# Shaping a nanobody against a Cnuibacter toxin

The target is a toxin from Cnuibacter physcomitrellae, possibly a single domain of it.

Target sequence: MGRTYWVQSAAKHGVAREDVMHVVDRPELVIRDFDPPRPPSTGRVDLYVGHTADGTLLEVLLDVDAVAERVTVFHAMPLRRSIAERAIRMARERQ

The site spans strands bearing target E28, V49, H51 and L57, a helix bearing R81, E85, I88 and R92, and the tail at Q95. The binder is a 113-residue nanobody.

Starting design: DVQLQASGGGSVQAGGSLRLSCVASQNLSSLSINGWYRQVPGSQRERVALILDDDTLLAGSVEGRFTISRDNAKNSIYLQMNNLKPEDSAVYYCRARYGREYWGQGTQVTVSS

Predicted structure:
């Protein structure tokens, strides 16, 4: 039960926090260690892909700091083709 | 009220094939029928296949044997199951997302050795 934090980049593409939280709570696909850590943070960068309540697919990036028990949302936008392809490839390779 | 109808199950011998179908009762443009799941008695329901937009992901245990596909004109998804094994025996459920989850009633697949 960590705290959820929001940086300004999470709002850049106009996605409401409610929509982001819907995706994070009920993801279709989660890819841990999707990107390298974002300095100065050492947190794990995880990708969540899922639908908003109205059916729009989003990509959401989280900075996960398990030691501090905090999660920071720093990116959210409609799912891009390249991100979907990369996420599926990573999921397939890891199973 | 959205209803999903899964069909196409049956009994086959190992090595055989079946094709499952799932159709929604209503043609809602934002309804996404996006996966197949299976369950044996006493176990949790597990995802077998997922469609995200144009990409598909199969569970490792069925990769290379099963294929998921979608026909938007028929508001349907399919699961083609080839080279079936006894461990594939289960009730198969299709799933859709439109605000919340919707599940089909299930279709039994029984694979005998």
């Amino acid at each position: 039960m960590g705290r959820t934090y929001w940086v300004q980049s999470a709002a850049k593409h106009g996605v409401a926090r409610e929509d982001v939280m819907h995706v994070v709570d009920r993801p279709e696909l989660v890819i841990r260690d999707f990107d390298p850590p974002r300095p100065p943070s050492t947190g794990r960068v995880d990708l969540y892909v899922g639908h908003t309540a109205d059916g729009t697919l989003l990509e959401v990036l989280l900075d996960v700091d398990a030691v501090a028990e905090r999660v920071t949302v720093f990116h959210a936008m409609p799912l891009r083709r390249s991100i979907a392809e990369r996420a599926i490839r990573m999921a397939r390779e890891r199973q | 009220d959205v209803q999903l109808q899964a069909s196409g199950g049956g009994s086959v011998q190992a090595g055989g094939s079946l094709r499952l179908s799932c159709v929604a009762s209503q043609n809602l443009s934002s309804l996404s029928i996006n996966g197949w799941y299976r369950q044996v008695p006493g176990s949790q329901r597990e995802r077998v296949a997922l469609i995200l937009d144009d990409d598909t992901l199969l569970a490792g245990s069925v990769e290379g044997r099963f294929t998921i596909s979608r026909d938007n004109a028929k508001n349907s998804i399919y699961l083609q199951m080839n080279n079936l094994k006894p461990e594939d025996s289960a009730v198969y459920y299709c799933r859709a997302r439109y605000g919340r989850e919707y599940w089909g009633q299930g279709t039994q697949v029984t694979v005998s050795s």

Both chains are numbered sequentially, without antibody numbering. Every structure and outcome here is computed, and none is measured. Each step mutates the binder and is compared with the working design, the best so far.

## Step 1: S30→R/N34→S/R97→S

Is S30→R/N34→S/R97→S predicted to improve on the working design?

No, it is a step backward. In CDR1, R30 finds no stable partner, and S34 lacks the asparagine's hydrogen bond to target E28. In CDR3, S97 bonds to target E28 and H51 in place of the arginine's bond to target H22, while binder G99 loses its backbone link to target A53. No single mutation can be blamed.

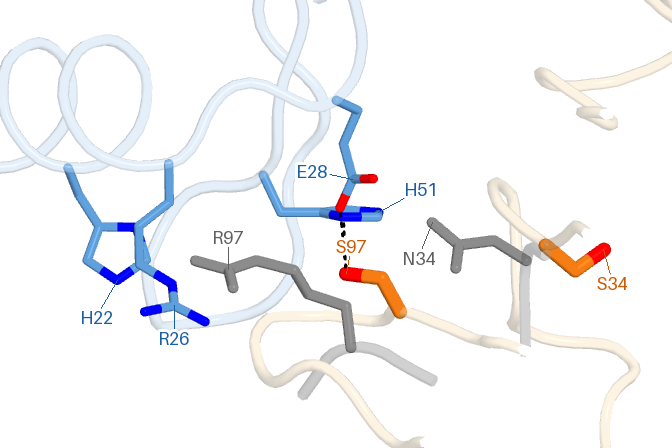
R97→S and N34→S near target H22, E28 and H51, with old side chains gray, new ones orange and target residues blue. Each close-up shows one of several predicted models, with close polar atoms joined by dashes; a bond that most other predictions lack is treated as absent in the text.

## Step 2: Y98→N

What does Y98→N do to predicted binding?

It leaves it about unchanged. The CDR3 tyrosine only grazes target A53, and asparagine merely brushes the same loop, so the ring seems to contribute little. The backbone bond from binder G99 to target A53 disappears at no evident cost. The starting design stays.

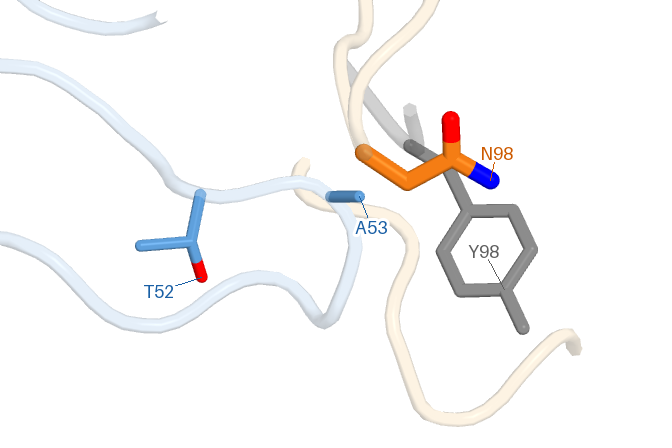
Y98→N beside target T52 and A53.

## Step 3: N34→V

If N34→V is introduced, what happens to binding?

Predicted binding falls sharply. Valine cannot keep the hydrogen bond to target E28 and makes no lasting contact of its own. Binder I33 settles against the target, but binder E63 loses its salt bridge to target R92. The short, branched side chain may disturb how the nanobody sits.

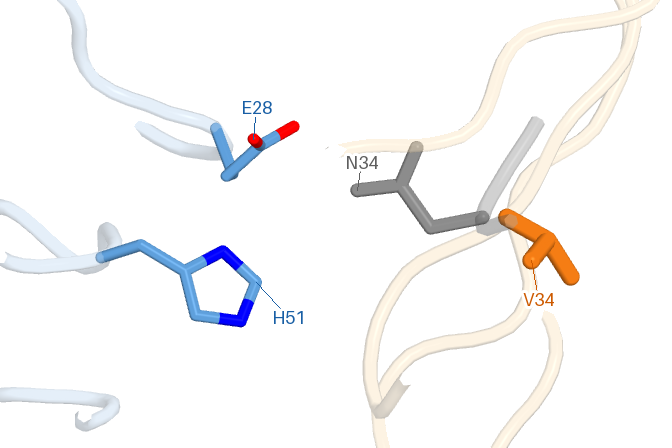
N34→V near target E28 and H51.

## Step 4: S30→E/L58→N/Y98→I

What is the expected outcome of S30→E/L58→N/Y98→I?

Binding is probably unchanged. E30 and I98 stay clear of the target, and CDR2 position 58 still bonds to target Q95 through its backbone, which needs no particular side chain. The pose shifts, giving binder R47 a salt bridge to target E28 while binder N34 and E63 lose their polar contacts. Gains and losses may cancel, and nothing is kept.

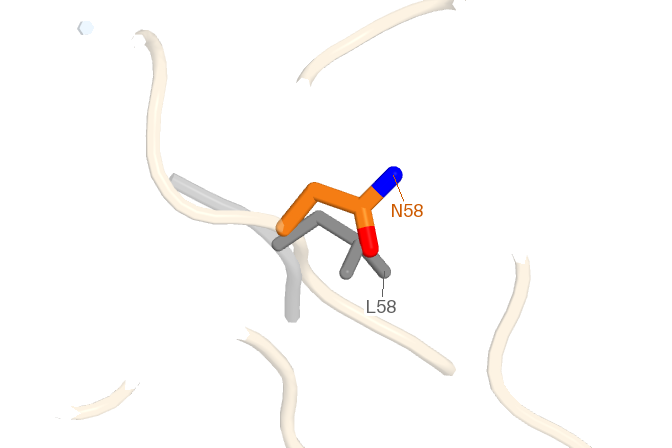
L58→N, with no target residue near enough to draw.

## Step 5: I33→V/R97→N/Y98→N

Does I33→V/R97→N/Y98→N make the nanobody bind better?

Yes, predicted binding goes up, and this becomes the working design. V33 nestles against target E28, H51 and L57, where isoleucine had no stable contact. N97 stays against target H51 and trades the bond to target H22 for one to E28, which binder N34 releases. Binder L52 and L57 also gain hydrophobic contacts.

N98 touches only lightly and was neutral alone, so the gain plausibly comes from the other two mutations or from the combination.

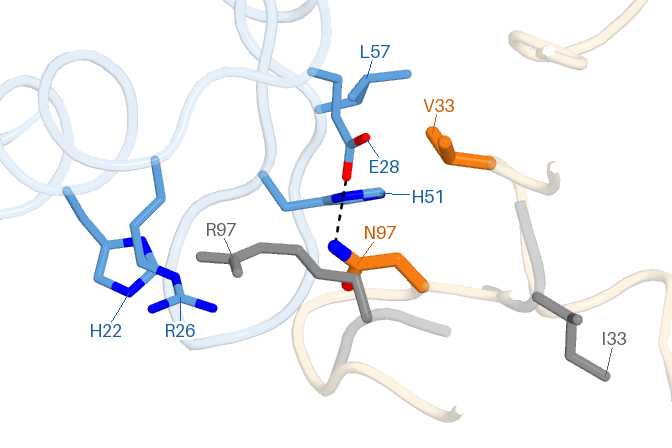
R97→N and I33→V among target H22, E28, H51 and L57.

## Step 6: L52→W/A59→L/N98→S

Does L52→W/A59→L/N98→S help or hurt?

It hurts badly in the prediction. In CDR2, W52 keeps the leucine's contacts with target V49, L57, L79 and I88 and adds a hydrogen bond to target E28, but binder V33 parts from target L57. Positions 59 and 98 remain peripheral. Tryptophan may be too bulky for this hydrophobic patch, though it is not tested alone.

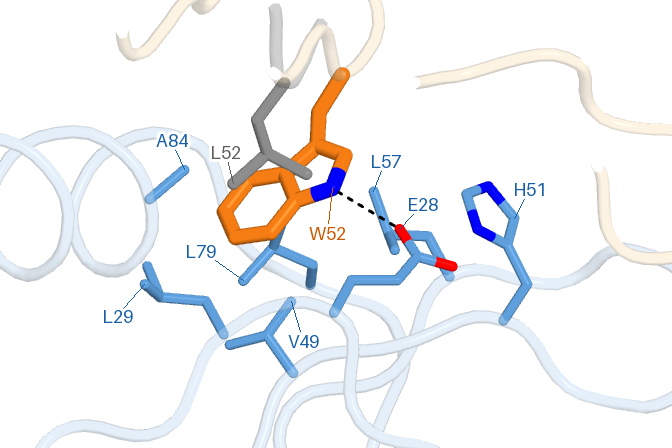
L52→W among target E28, V49, L57 and L79.

## Step 7: L28→I/L31→I/S32→E/D55→S

Is L28→I/L31→I/S32→E/D55→S predicted to surpass the working design?

Yes, it is an improvement, and all four mutations carry forward. CDR1 positions 28 and 31 stay off the target, while E32 leans on target L57 where serine bonded to target H51. In CDR2, S55 keeps contact with target I88, giving up a salt bridge to target R81 but also removing a negative charge beside target E85. Relieving that repulsion may help, although the credit cannot be divided.

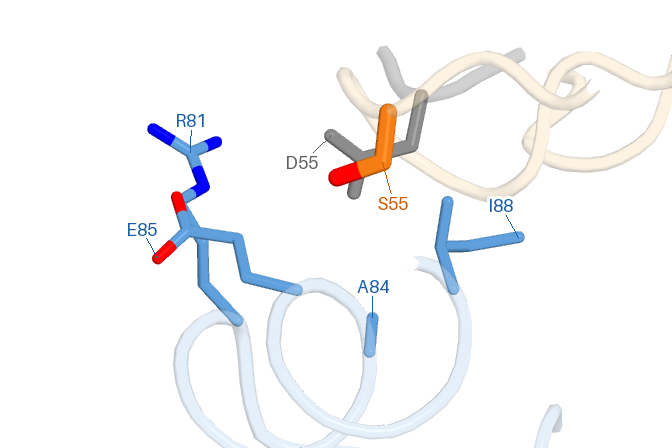
D55→S beside target R81, E85 and I88.

## Step 8: L57→F

What does L57→F do to predicted binding?

It impairs it severely. Binder L57, in CDR2, lies against target I88, A91 and R92, and with phenylalanine the complex can no longer be modelled with confidence. A rigid ring probably cannot fit this stretch of helix as leucine does.

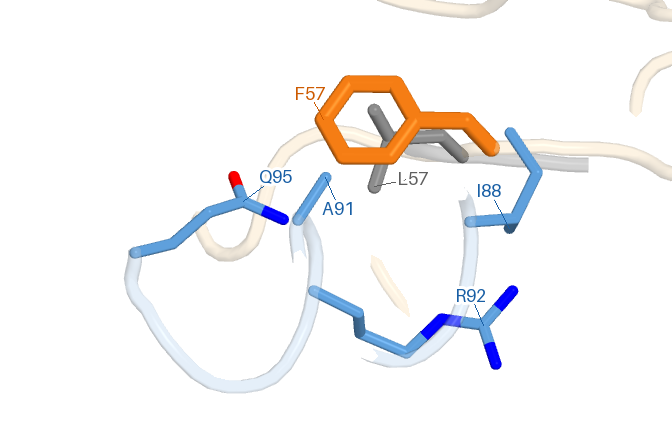
L57→F with target I88, A91, R92 and Q95.

## Step 9: N34→L

With N34→L introduced, what happens to binding?

Predicted binding increases, and the mutation joins the working design. Neither residue holds a target contact here, but binder N97 gains a hydrogen bond to target H51, so the effect looks indirect. Unlike valine in step 3, leucine replaces an asparagine that has already let go of target E28. The different background or side-chain shape may matter, but the contacts do not settle it.

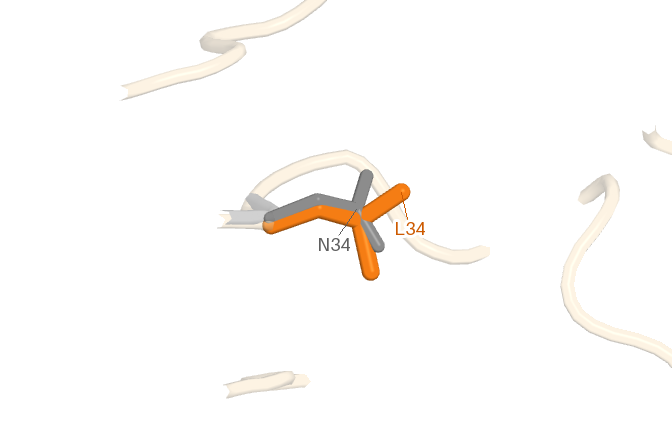
N34→L, with no target residue close enough to show.

## Step 10: L50→G/L58→T/R95→K

What is the expected outcome of L50→G/L58→T/R95→K?

Binding is probably much diminished. K95 in CDR3 preserves the salt bridge to target E28, and T58 preserves the backbone bond to target Q95. G50 loses only a glancing touch on target I88, yet nearby binder L52, D53 and L57 lose contacts with target A84, R81 and A91, respectively. Glycine may leave CDR2 less well supported. Binder E101 also comes near the like charge of target E28.

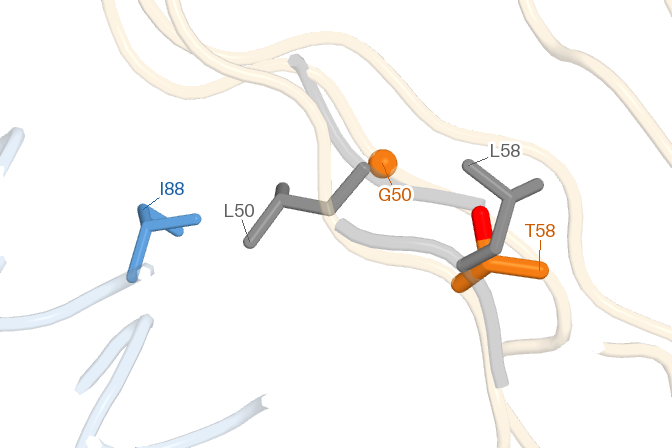
L58→T and L50→G, shown with target I88.

## Step 11: L57→T

Does L57→T make the nanobody bind better?

No, it is predicted to bind far worse. Threonine still meets target I88 and R92 and adds a hydrogen bond to target Q95, but it no longer reaches A91. The polar bond apparently cannot repay the lost hydrophobic coverage. Together with phenylalanine, this suggests that both size and nonpolar character matter here.

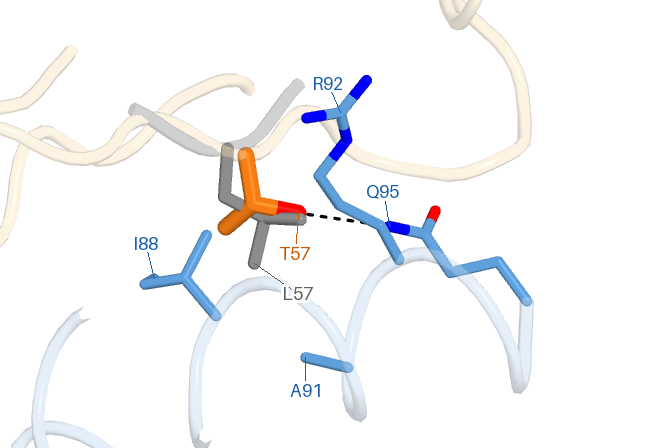
L57→T against target I88, A91, R92 and Q95.

## Step 12: L52→S/S55→D/L58→I/G99→L

Does L52→S/S55→D/L58→I/G99→L help or hurt?

It hurts greatly in the model, and the nanobody adopts a different pose. S52 abandons the hydrophobic patch for a bond to target R44, D55 and I58 lose touch with the target, and L99 in CDR3 lands among target W6, V20, M21 and V24. Removing the leucine at 52 may undo the original fit, but the other mutations could contribute.

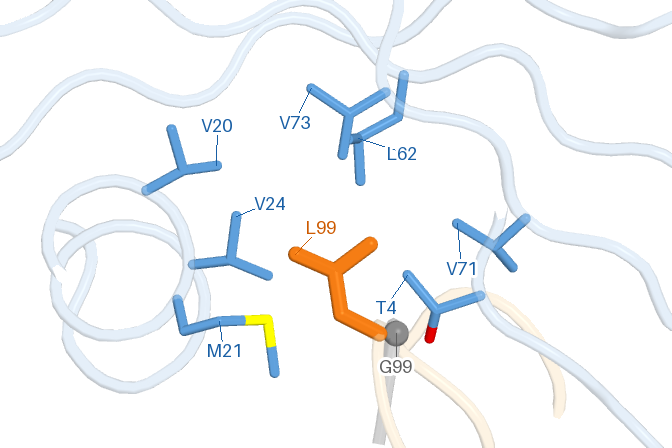
G99→L near target V20, M21 and V24, with the old binder laid onto the new pose.

## Step 13: L50→Y/D54→N/S55→G/L58→Y

Is L50→Y/D54→N/S55→G/L58→Y predicted to be an advance on the working design?

No, it is a large step backward. Y50 bonds to the backbone of target E28 and presses on target I88, while G55 hardly reaches I88 and binder L57 loses it altogether. Neutral N54 forfeits the salt bridge to target R81, and Y58 keeps the backbone bond to target Q95. Crowding and the lost charge pair are both plausible causes.

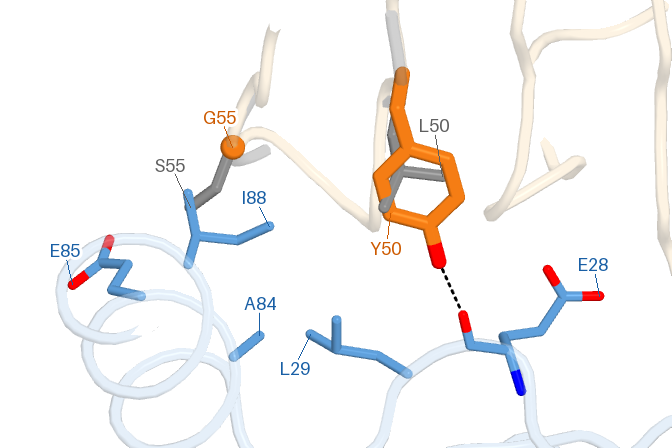
L50→Y and S55→G near target E28, A84 and I88.

## Step 14: R95→Q/N97→L/N98→S/G99→L

What does R95→Q/N97→L/N98→S/G99→L do to predicted binding?

It weakens it drastically, leaving no reliable placement for the nanobody. These CDR3 mutations remove the charge that pairs with target E28 and the amide that bonds to target E28 and H51. Positions 98 and 99 had only light contacts, so losing those polar anchors is the likelier explanation.

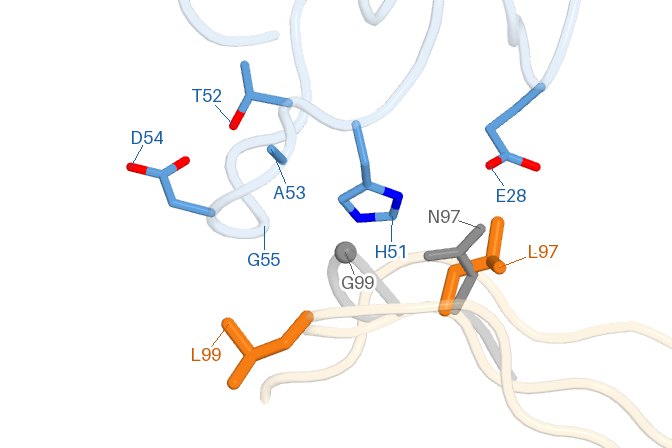
N97→L and G99→L with target E28, H51 and A53.

## Step 15: N98→L

If N98→L is made, what happens to binding?

Predicted binding stays put, as does the working design. Leucine skims target H51 and G55 just as asparagine does. This position seems too peripheral for polarity to matter much.

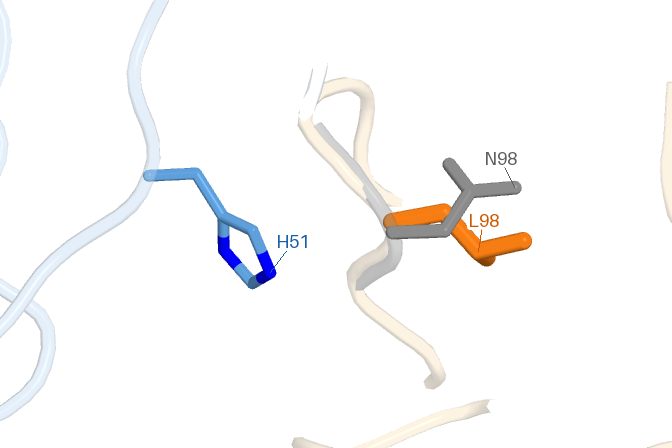
N98→L beside target H51.

## Step 16: V33→F

What is the expected outcome of V33→F?

Binding is probably far weaker. Phenylalanine retains the valine's contacts with target E28 and H51 but loses target L57. Since isoleucine also sat less consistently here, the space likely suits a compact hydrophobic side chain.

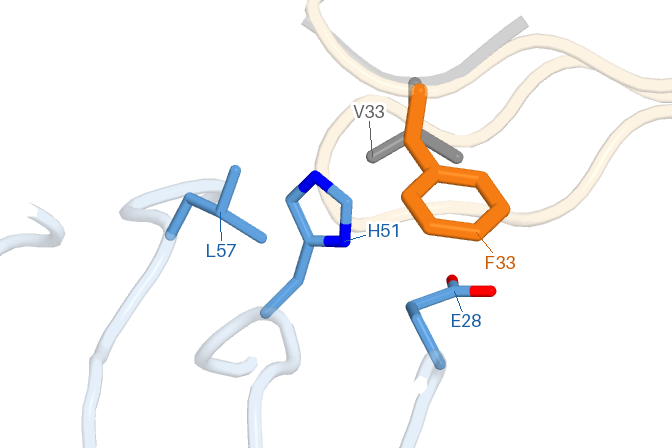
V33→F with target E28, H51 and L57.

## Step 17: L52→M/D54→T/S55→I/G99→K

Does L52→M/D54→T/S55→I/G99→K make the nanobody bind better?

No, predicted binding drops steeply. M52 reaches target L57 but leaves target A84 and I88, while I55 spreads along that helix. T54 reduces the salt bridge with target R81 to a hydrogen bond. K99 rests on target D54, and binder N97 loses its bonds to target H51. The added contacts seem not to offset these losses.

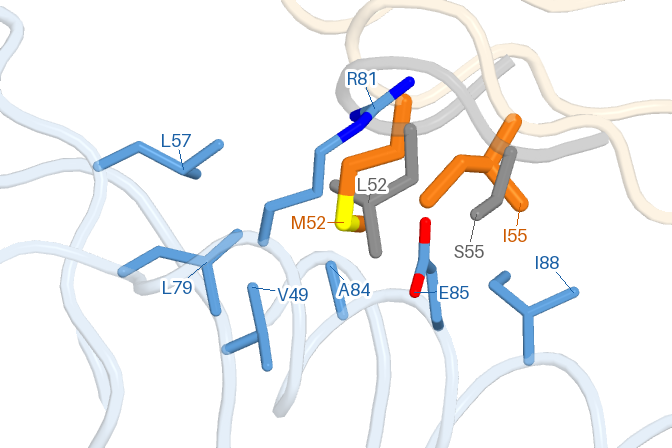
L52→M and S55→I among target V49, L79, A84 and I88.

## What this target wants

The best design comes from step 9 and carries L28→I/L31→I/S32→E/I33→V/N34→L/D55→S/R97→N/Y98→N. It is predicted to bind far better than the start, with a confidently modelled interface.

Final design: DVQLQASGGGSVQAGGSLRLSCVASQNISSIEVLGWYRQVPGSQRERVALILDDSTLLAGSVEGRFTISRDNAKNSIYLQMNNLKPEDSAVYYCRANNGREYWGQGTQVTVSS

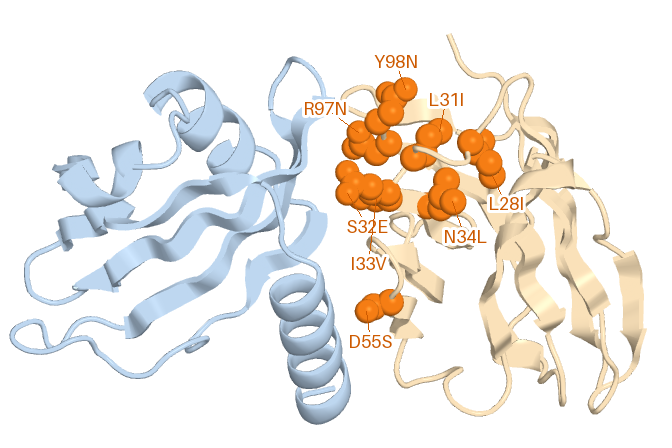
The final complex, with the target pale blue, the binder pale orange and side chains that differ from the start as orange spheres.

The predictions favor closely fitted hydrophobic side chains: binder V33 against target E28, H51 and L57, binder L52 on target V49, L79, A84 and I88, and binder L57 along target I88, A91 and R92. Leucine at binder position 34 appears to help indirectly.

Around these, they favor complementary polar groups. Binder R95 pairs with target E28, whose backbone bonds to binder R47, and binder N97 bonds to target E28 and H51. Binder D53 and D54 meet target R81, binder E63 meets target R92, and a small neutral residue at binder position 55 avoids repelling target E85. Binder position 58 contributes through its backbone, and 98 tolerates varied side chains.

The predictions disfavor phenylalanine at binder position 33 or 57 and threonine at 57. Less certainly, because those mutations come in groups, they argue against replacing binder L50 or L52, or stripping the polar groups that face target E28, H51 and R81.